# Mutating a minibinder against an Actinomycetes transcriptional regulator

The target was a transcriptional regulator from Actinomycetes, or possibly one domain of it: MALRGALTLQRAVAAGRLNRAEESYAYLRHARELADRIGEGRNDHNTEFGPTNVSLHEVSVAVDLGDAGLALRAAQAIDISGLSPERQARFGIDLAKAHAQRRQVDDAVSTLEKVLHAAPELFHTKPTVKQLVTDLQAMSPQPPEQLQALARELGLPEE

The starting design was a 64-residue minibinder: HNRSNWTREEREEYKEMRKEARELIALFKAMYDEAKAAGGSAADLDDLSENVDNPKFLLAIAND

Co-folded model of the target and the binder:
């Protein structure tokens, strides 16, 4: 059941990447049903499948589909404190993307500062982080100092 | 992954899930290749490559 659930989540991710929102959300509902039966703490076949993992994928898929409102609402229910630093950072990047989609520059910057703190190597090397900071600079006529500090961390020109 | 204790139905379901994992890996690779051929940004390509590499269980069962 956990392996079936994990595969269903990957089908949701694929459908989201293909911009097939109804199909993607249908796969997420099916994965949620399976996760509710299994509960937390199972790691069959290294899937980490369970309700928390489904919620993390819901956030990611919603961001990919441009549904920032859903992504941010879904994220509120997730307790990330038990996740690895890498998974906390990936979650933070998804949140920052959602904030950027809503043009919430200060919230996106605050989130990216948490990513830098939790996983500095990922922050400095991941192309998505560099693109996010660039996008935030472009939407900010007077970029906050904290955004400019992140740009310096990444070797980007200051606006 | 102790397969010696599985019923026939469980072994057949696992074979089906292994086929599904291979199909998903191929699909994610195809999306990556299409984006690269179209001149996709480094950020987009990195995000797509994570769909293949990051869910380690897909690679594990596909190669099992």
């Amino acid at each position: 059941m956990a392996l079936r659930g994990a595969l269903t989540l990957q089908r949701a991710v694929a459908a989201g990447r293909l911009n097939r929102a109804e199909e993607s959300y249908a796969y997420l509902r099916h994965a949620r049903e399976l996760a509710d039966r299994i509960g937390e703490g199972r790691n069959d076949h290294n899937t980490e499948f369970g309700p928390t993992n489904v919620s993390l994928h819901e956030v990611s898929v919603a961001v990919d589909l441009g549904d920032a409102g859903l992504a941010l609402r879904a994220a509120q229910a997730i307790d990330i404190s038990g996740l690895s630093p890498e998974r906390q950072a990936r979650f933070g990047i998804d949140l920052a993307k959602a904030h950027a989609q809503r043009r919430q520059v200060d919230d996106a910057v605050s989130t990216l500062e948490k990513v830098l703190h939790a996983a500095p190597e990922l922050f400095h090397t991941k192309p998505t982080v560099k693109q996010l900071v660039t996008d935030l600079q472009a939407m900010s006529p007077q970029p906050p100092e904290q955004l400019q500090a992140l740009a310096r961390e990444l070797g980007l020109p200051e606006e | 992954h102790n397969r010696s204790n599985w019923t026939r139905e469980e072994r057949e379901e696992y074979k089906e899930m292994r086929k599904e994992a291979r199909e998903l890996i191929a699909l994610f690779k195809a999306m990556y290749d299409e984006a690269k051929a179209a001149g996709g940004s480094a950020a987009d390509l990195d995000d797509l490559s994570e769909n293949v590499d990051n869910p380690k269980f897909l690679l594990a069962i596909a190669n099992d």

The target's site combined hydrophobic residues (L3, A6, L7, V13, A14, L18) with polar Q10 and positive charges (R4, R11, R17, R90, K97, K126). Two binder helices met it with nonpolar and acidic side chains. Every structure, gain, loss and tie described here was computed rather than measured. Each candidate was made from the best design so far, the parent, and compared with it.

1. L24H in helix 1 and A43L in helix 2 were expected to hurt severely. In the parent, L24 lay against target Q10 and R11, and A43 against target Q131. The candidate could not be placed reliably on the target, so its contacts were unknown. Either the polar ring or the bulkier leucine may have fitted poorly.

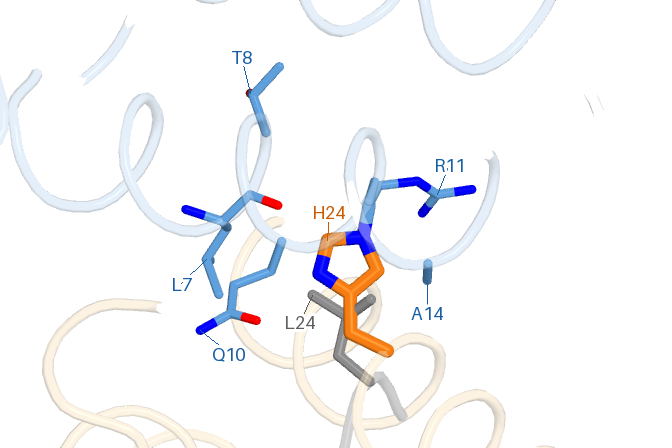
L24H beside target L7, T8, Q10, R11 and A14, with the old side chain gray, the new one orange and target residues blue. Dashes in these pictures mark polar contacts in a single prediction; the text goes by what most predictions agree on, which may be fewer bonds.

2. E20N in helix 1 and N51D in helix 2 were expected to help. Position 20 gave up salt bridges to target R4 and R11, while binder E16 gained one to R4. Position 51 exchanged a hydrogen bond to target R17 for a salt bridge, touched V13 and made a backbone hydrogen bond with Q10. An acid plausibly suited R17, but neither mutation was tested alone here. Both were carried forward.

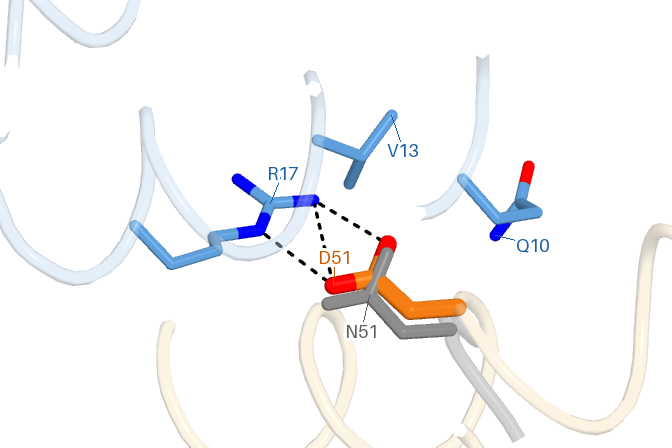
N51D with target Q10, V13 and R17.

3. The helix 2 pair N54T and F57I was expected to hurt. T54 settled against target Q10, but I57 kept none of the phenylalanine's contacts with target L3, A6, L7 and T47. Binder W6 and Y14 also left target H45, and binder E16 lost its salt bridge. These losses together may have outweighed the new packing, and the parent stayed.

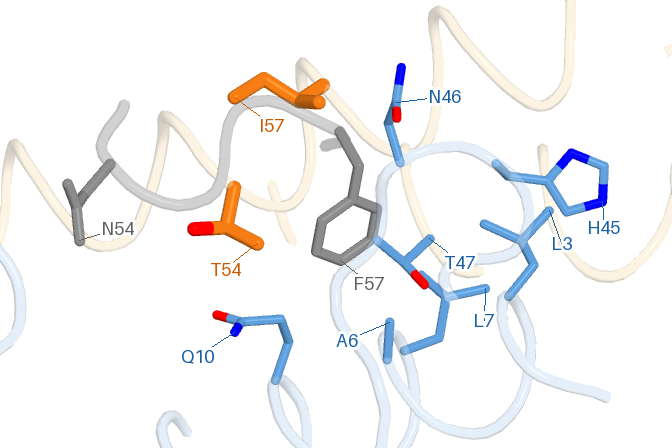
F57I and N54T with target L3, A6, L7, Q10 and T47.

4. Combining F28Y in helix 1 with I61M in helix 2 was expected to hurt badly. F28 had covered target V13 and A14, whereas tyrosine left V13 and hydrogen-bonded to the backbone of Q10 and A14. M61 only grazed target L3, where isoleucine had packed. The new hydrogen bonds apparently did not repay the lost contacts, and both mutations were dropped.

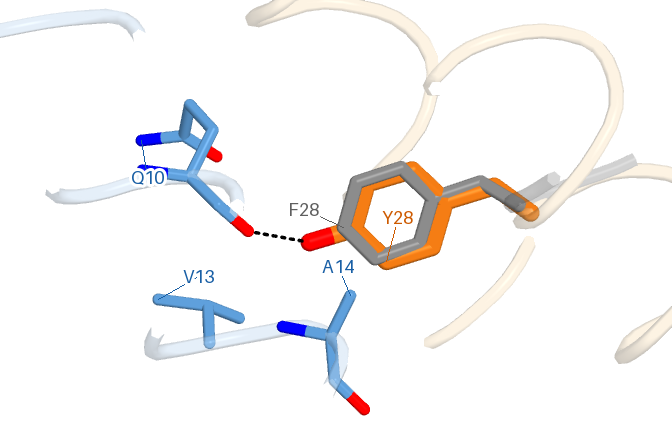
F28Y with target Q10, V13 and A14.

5. H1S at the binder's N-terminus, together with D51Y, was expected to hurt greatly. Serine lost the histidine's contact with target H45. Tyrosine rested on target V13 and R17 but could not keep the salt bridge. Either loss might have mattered, and neither mutation was kept.

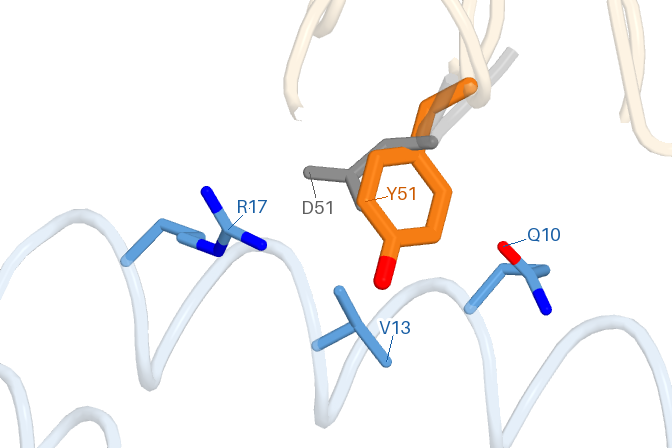
D51Y with target Q10, V13 and R17.

6. Little change was expected from M17F in helix 1 with F57N. F17 covered target L3, R4 and L7 as methionine had, while N57 made no lasting contact. The ring at 57 therefore seemed dispensable, unless F17 or new contacts elsewhere made up for it. The parent was retained.

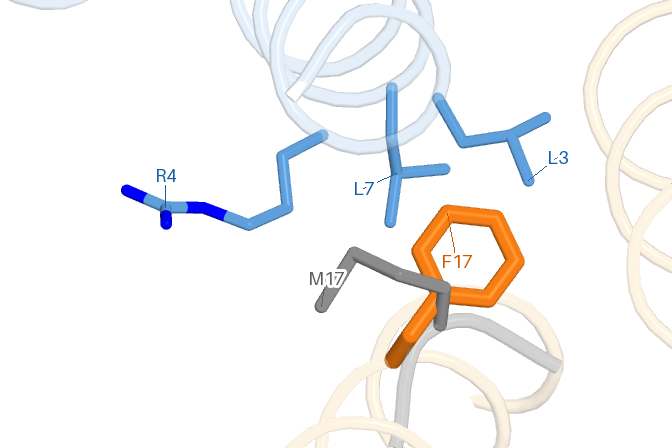
M17F with target L3, R4 and L7.

7. P55A, alone in helix 2, was expected to help. Alanine lost the proline's contact with target Q10, but binder L58 gained packing on target L3 and A6, and binder N20 on target L7, as some other contacts lapsed. Proline constrains the backbone and lacks the amide hydrogen used in helical hydrogen bonds, so replacing it may have let the helix seat better. This candidate became the parent.

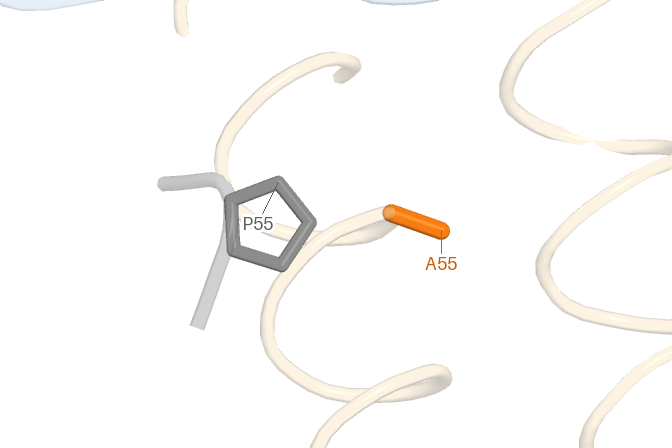
P55A, with the old binder laid onto the new pose and no target residue near enough to draw.

8. L24K with I61M was expected to hurt sharply. Lysine lost the leucine's packing on target Q10 and put a positive charge beside target R11, whose salbridge partner, binder E23, disengaged. M61 kept target L3 but lost H45. Replacing a nonpolar side chain with a repelling one was a plausible cause, although I61M had also appeared in candidate 4. Both were discarded.

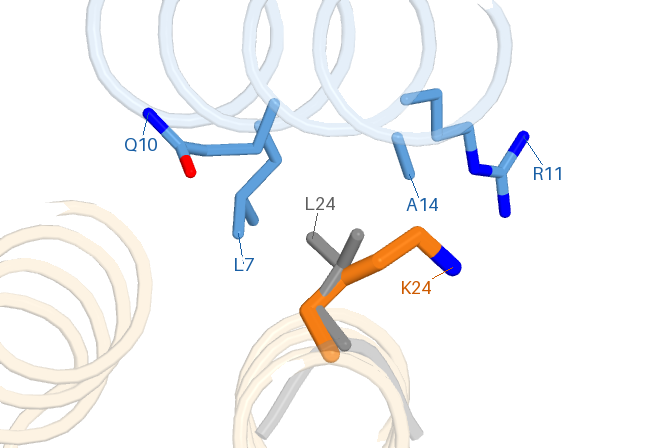
L24K with target L7, Q10, R11 and A14.

9. D47E in helix 2 was expected to be neutral. Aspartate had touched target R17 and paired with K126. The longer glutamate formed salt bridges with target R17 and K97 but also approached the target's acidic D64. Attraction and repulsion may have cancelled, and D47 stayed.

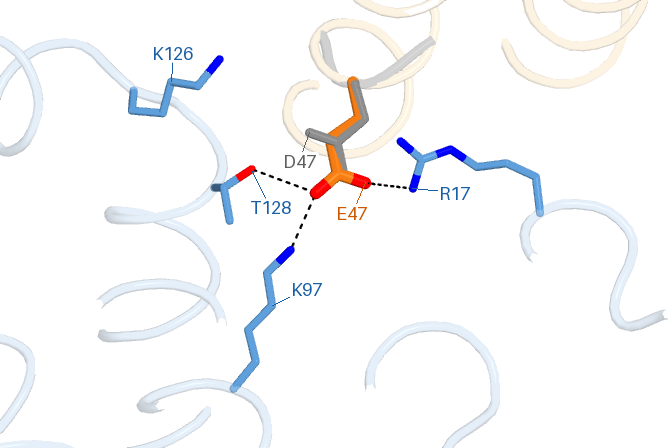
D47E with target R17, K97, K126 and T128.

10. Together, E50V and L58Y in helix 2 were expected neither to help nor to hurt. Valine surrendered salt bridges to target R90 and K126. Tyrosine kept the leucine's contacts with target L3, A6 and L7 and added Q10 and T47. Broader packing may have offset the lost charge pairs, but the parent stood.

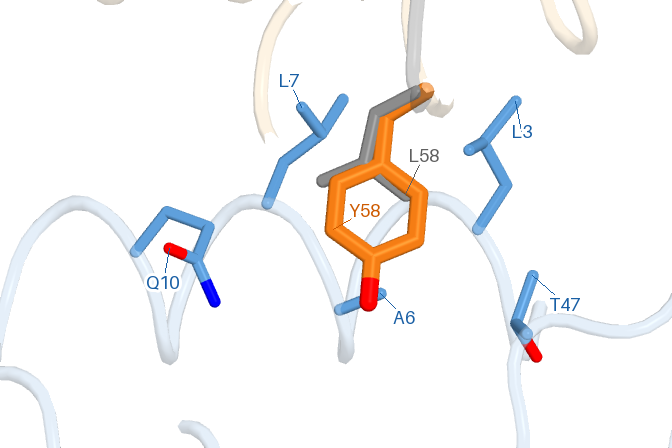
L58Y with target L3, A6, L7, Q10 and T47.

11. The reversion N20E was expected to make little difference. Asparagine had touched target L7 and hydrogen-bonded to R11, while glutamate restored salt bridges to R4 and R11. Either polar side chain seemed to suit these arginines, and N20 remained.

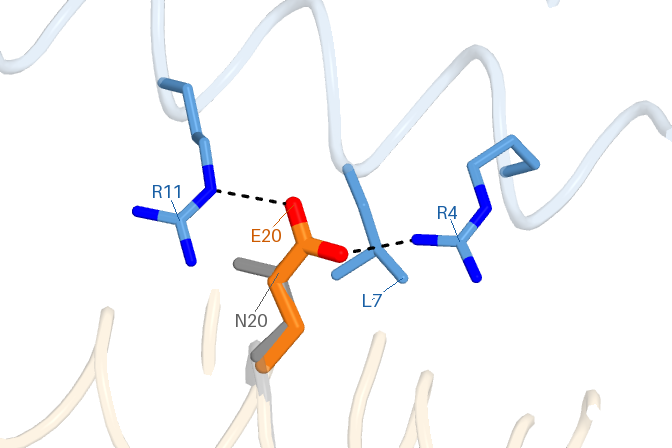
N20E with target R4, L7 and R11.

12. No real change was expected from D51H. Histidine traded the salt bridge with target R17 for packing on V13, suggesting that this charge pair was not essential in the current parent. D51 was retained.

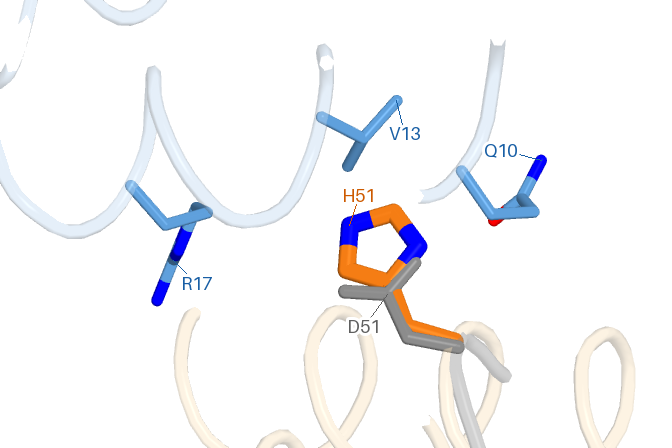
D51H with target Q10, V13 and R17.

13. F28W and E50R were jointly expected to hurt. Tryptophan still covered target V13 and A14 and also reached R17. Arginine lost the glutamate's salt bridges to target R90 and K126 and found no stable partner. Reversing the charge near these basic residues was a likely cost, though the larger ring could have contributed. Neither was carried forward.

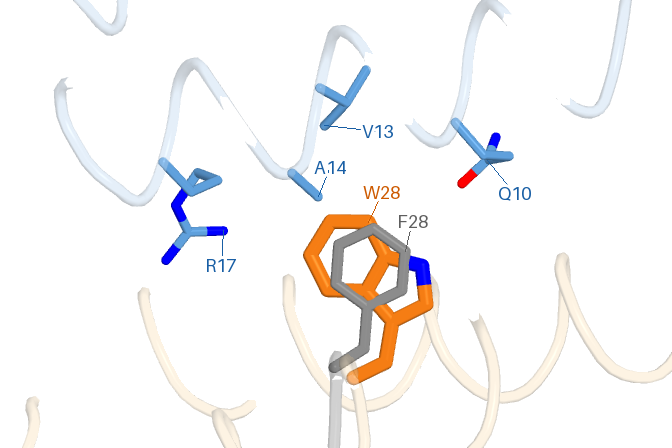
F28W with target Q10, V13, A14 and R17.

14. Pairing A42V in helix 2 with D51Y was expected to be neutral. Valine made fuller contact with target P127. Tyrosine lay against target V13 and R17 and hydrogen-bonded to the latter, while binder D44 took over the salt bridge. The contrast with candidate 5 suggested that the result depended on the parent or the accompanying mutation. The parent was unchanged.

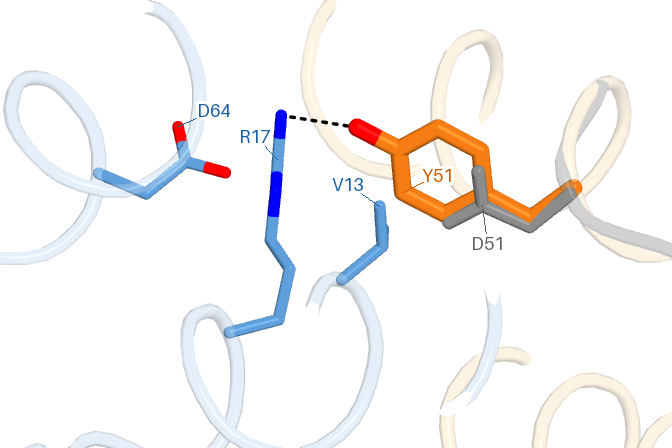
D51Y with target V13, R17 and D64.

15. F57L with A62V, near the binder's C-terminus, was expected to have little effect. In this parent F57 only skimmed target H45 and N46, so little was lost when leucine made no steady contact. V62 gained packing on target L3 as binder L58 lost it, perhaps an even exchange. Neither mutation was adopted.

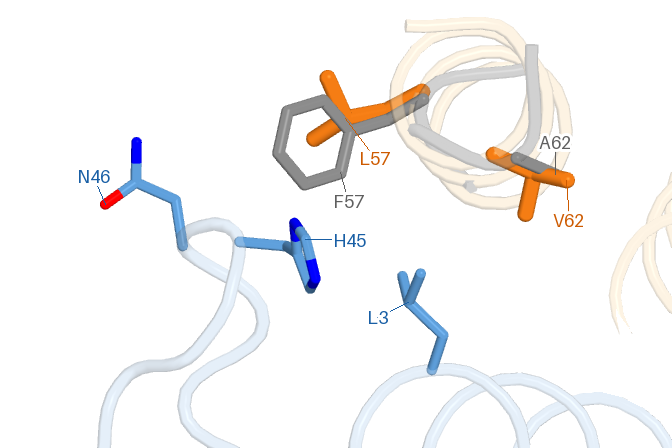
A62V and F57L with target L3, H45 and N46.

16. M17D was expected to leave binding about the same. Aspartate kept the contacts with target L3, R4 and L7 and formed a salt bridge with R4, while binder E13 lost its own. The arginine seemed merely to have switched partners, and M17 stayed.

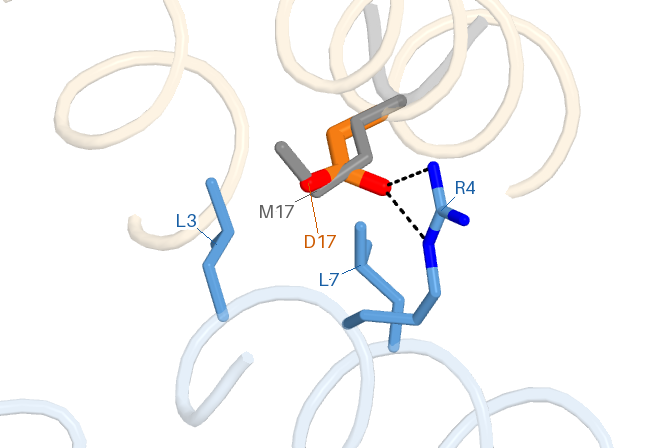
M17D with target L3, R4 and L7.

The best design was candidate 7, which carried E20N, N51D and P55A and was predicted to be far better than the start, with a confidently modelled interface: HNRSNWTREEREEYKEMRKNARELIALFKAMYDEAKAAGGSAADLDDLSEDVDNAKFLLAIAND

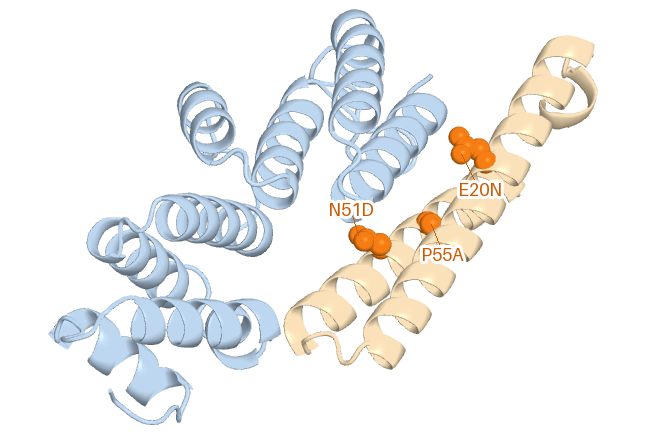
The whole final complex, with the target pale blue, the binder pale orange and the side chains that differ from the start as orange spheres.

The predictions favored nonpolar packing surrounded by acidic partners for the target's positive charges. Binder L24, F28 and M31 covered the target from Q10 to L18, while binder M17, L58 and I61 covered the patch around target L3. Binder E13 and E23 paired with target R4 and R11, binder D51 with target R17, and binder D46, D47 and E50 with target K126, with E50 also reaching R90. Alanine in place of proline at 55 was the only gain traced to a single mutation.

The predictions also favored keeping leucine at 24, phenylalanine at 28 and isoleucine at 61, and avoiding polar or basic residues at 24 and a positive charge at 50, although all of this evidence came from paired mutations. Positions 17, 20, 47 and 51 were more forgiving, accepting aspartate, glutamate, glutamate and histidine, respectively. New salt bridges at 17, 20 or 47 brought no predicted gain, so the models favored preserving the packing and letting helix 2 seat well over adding charge pairs.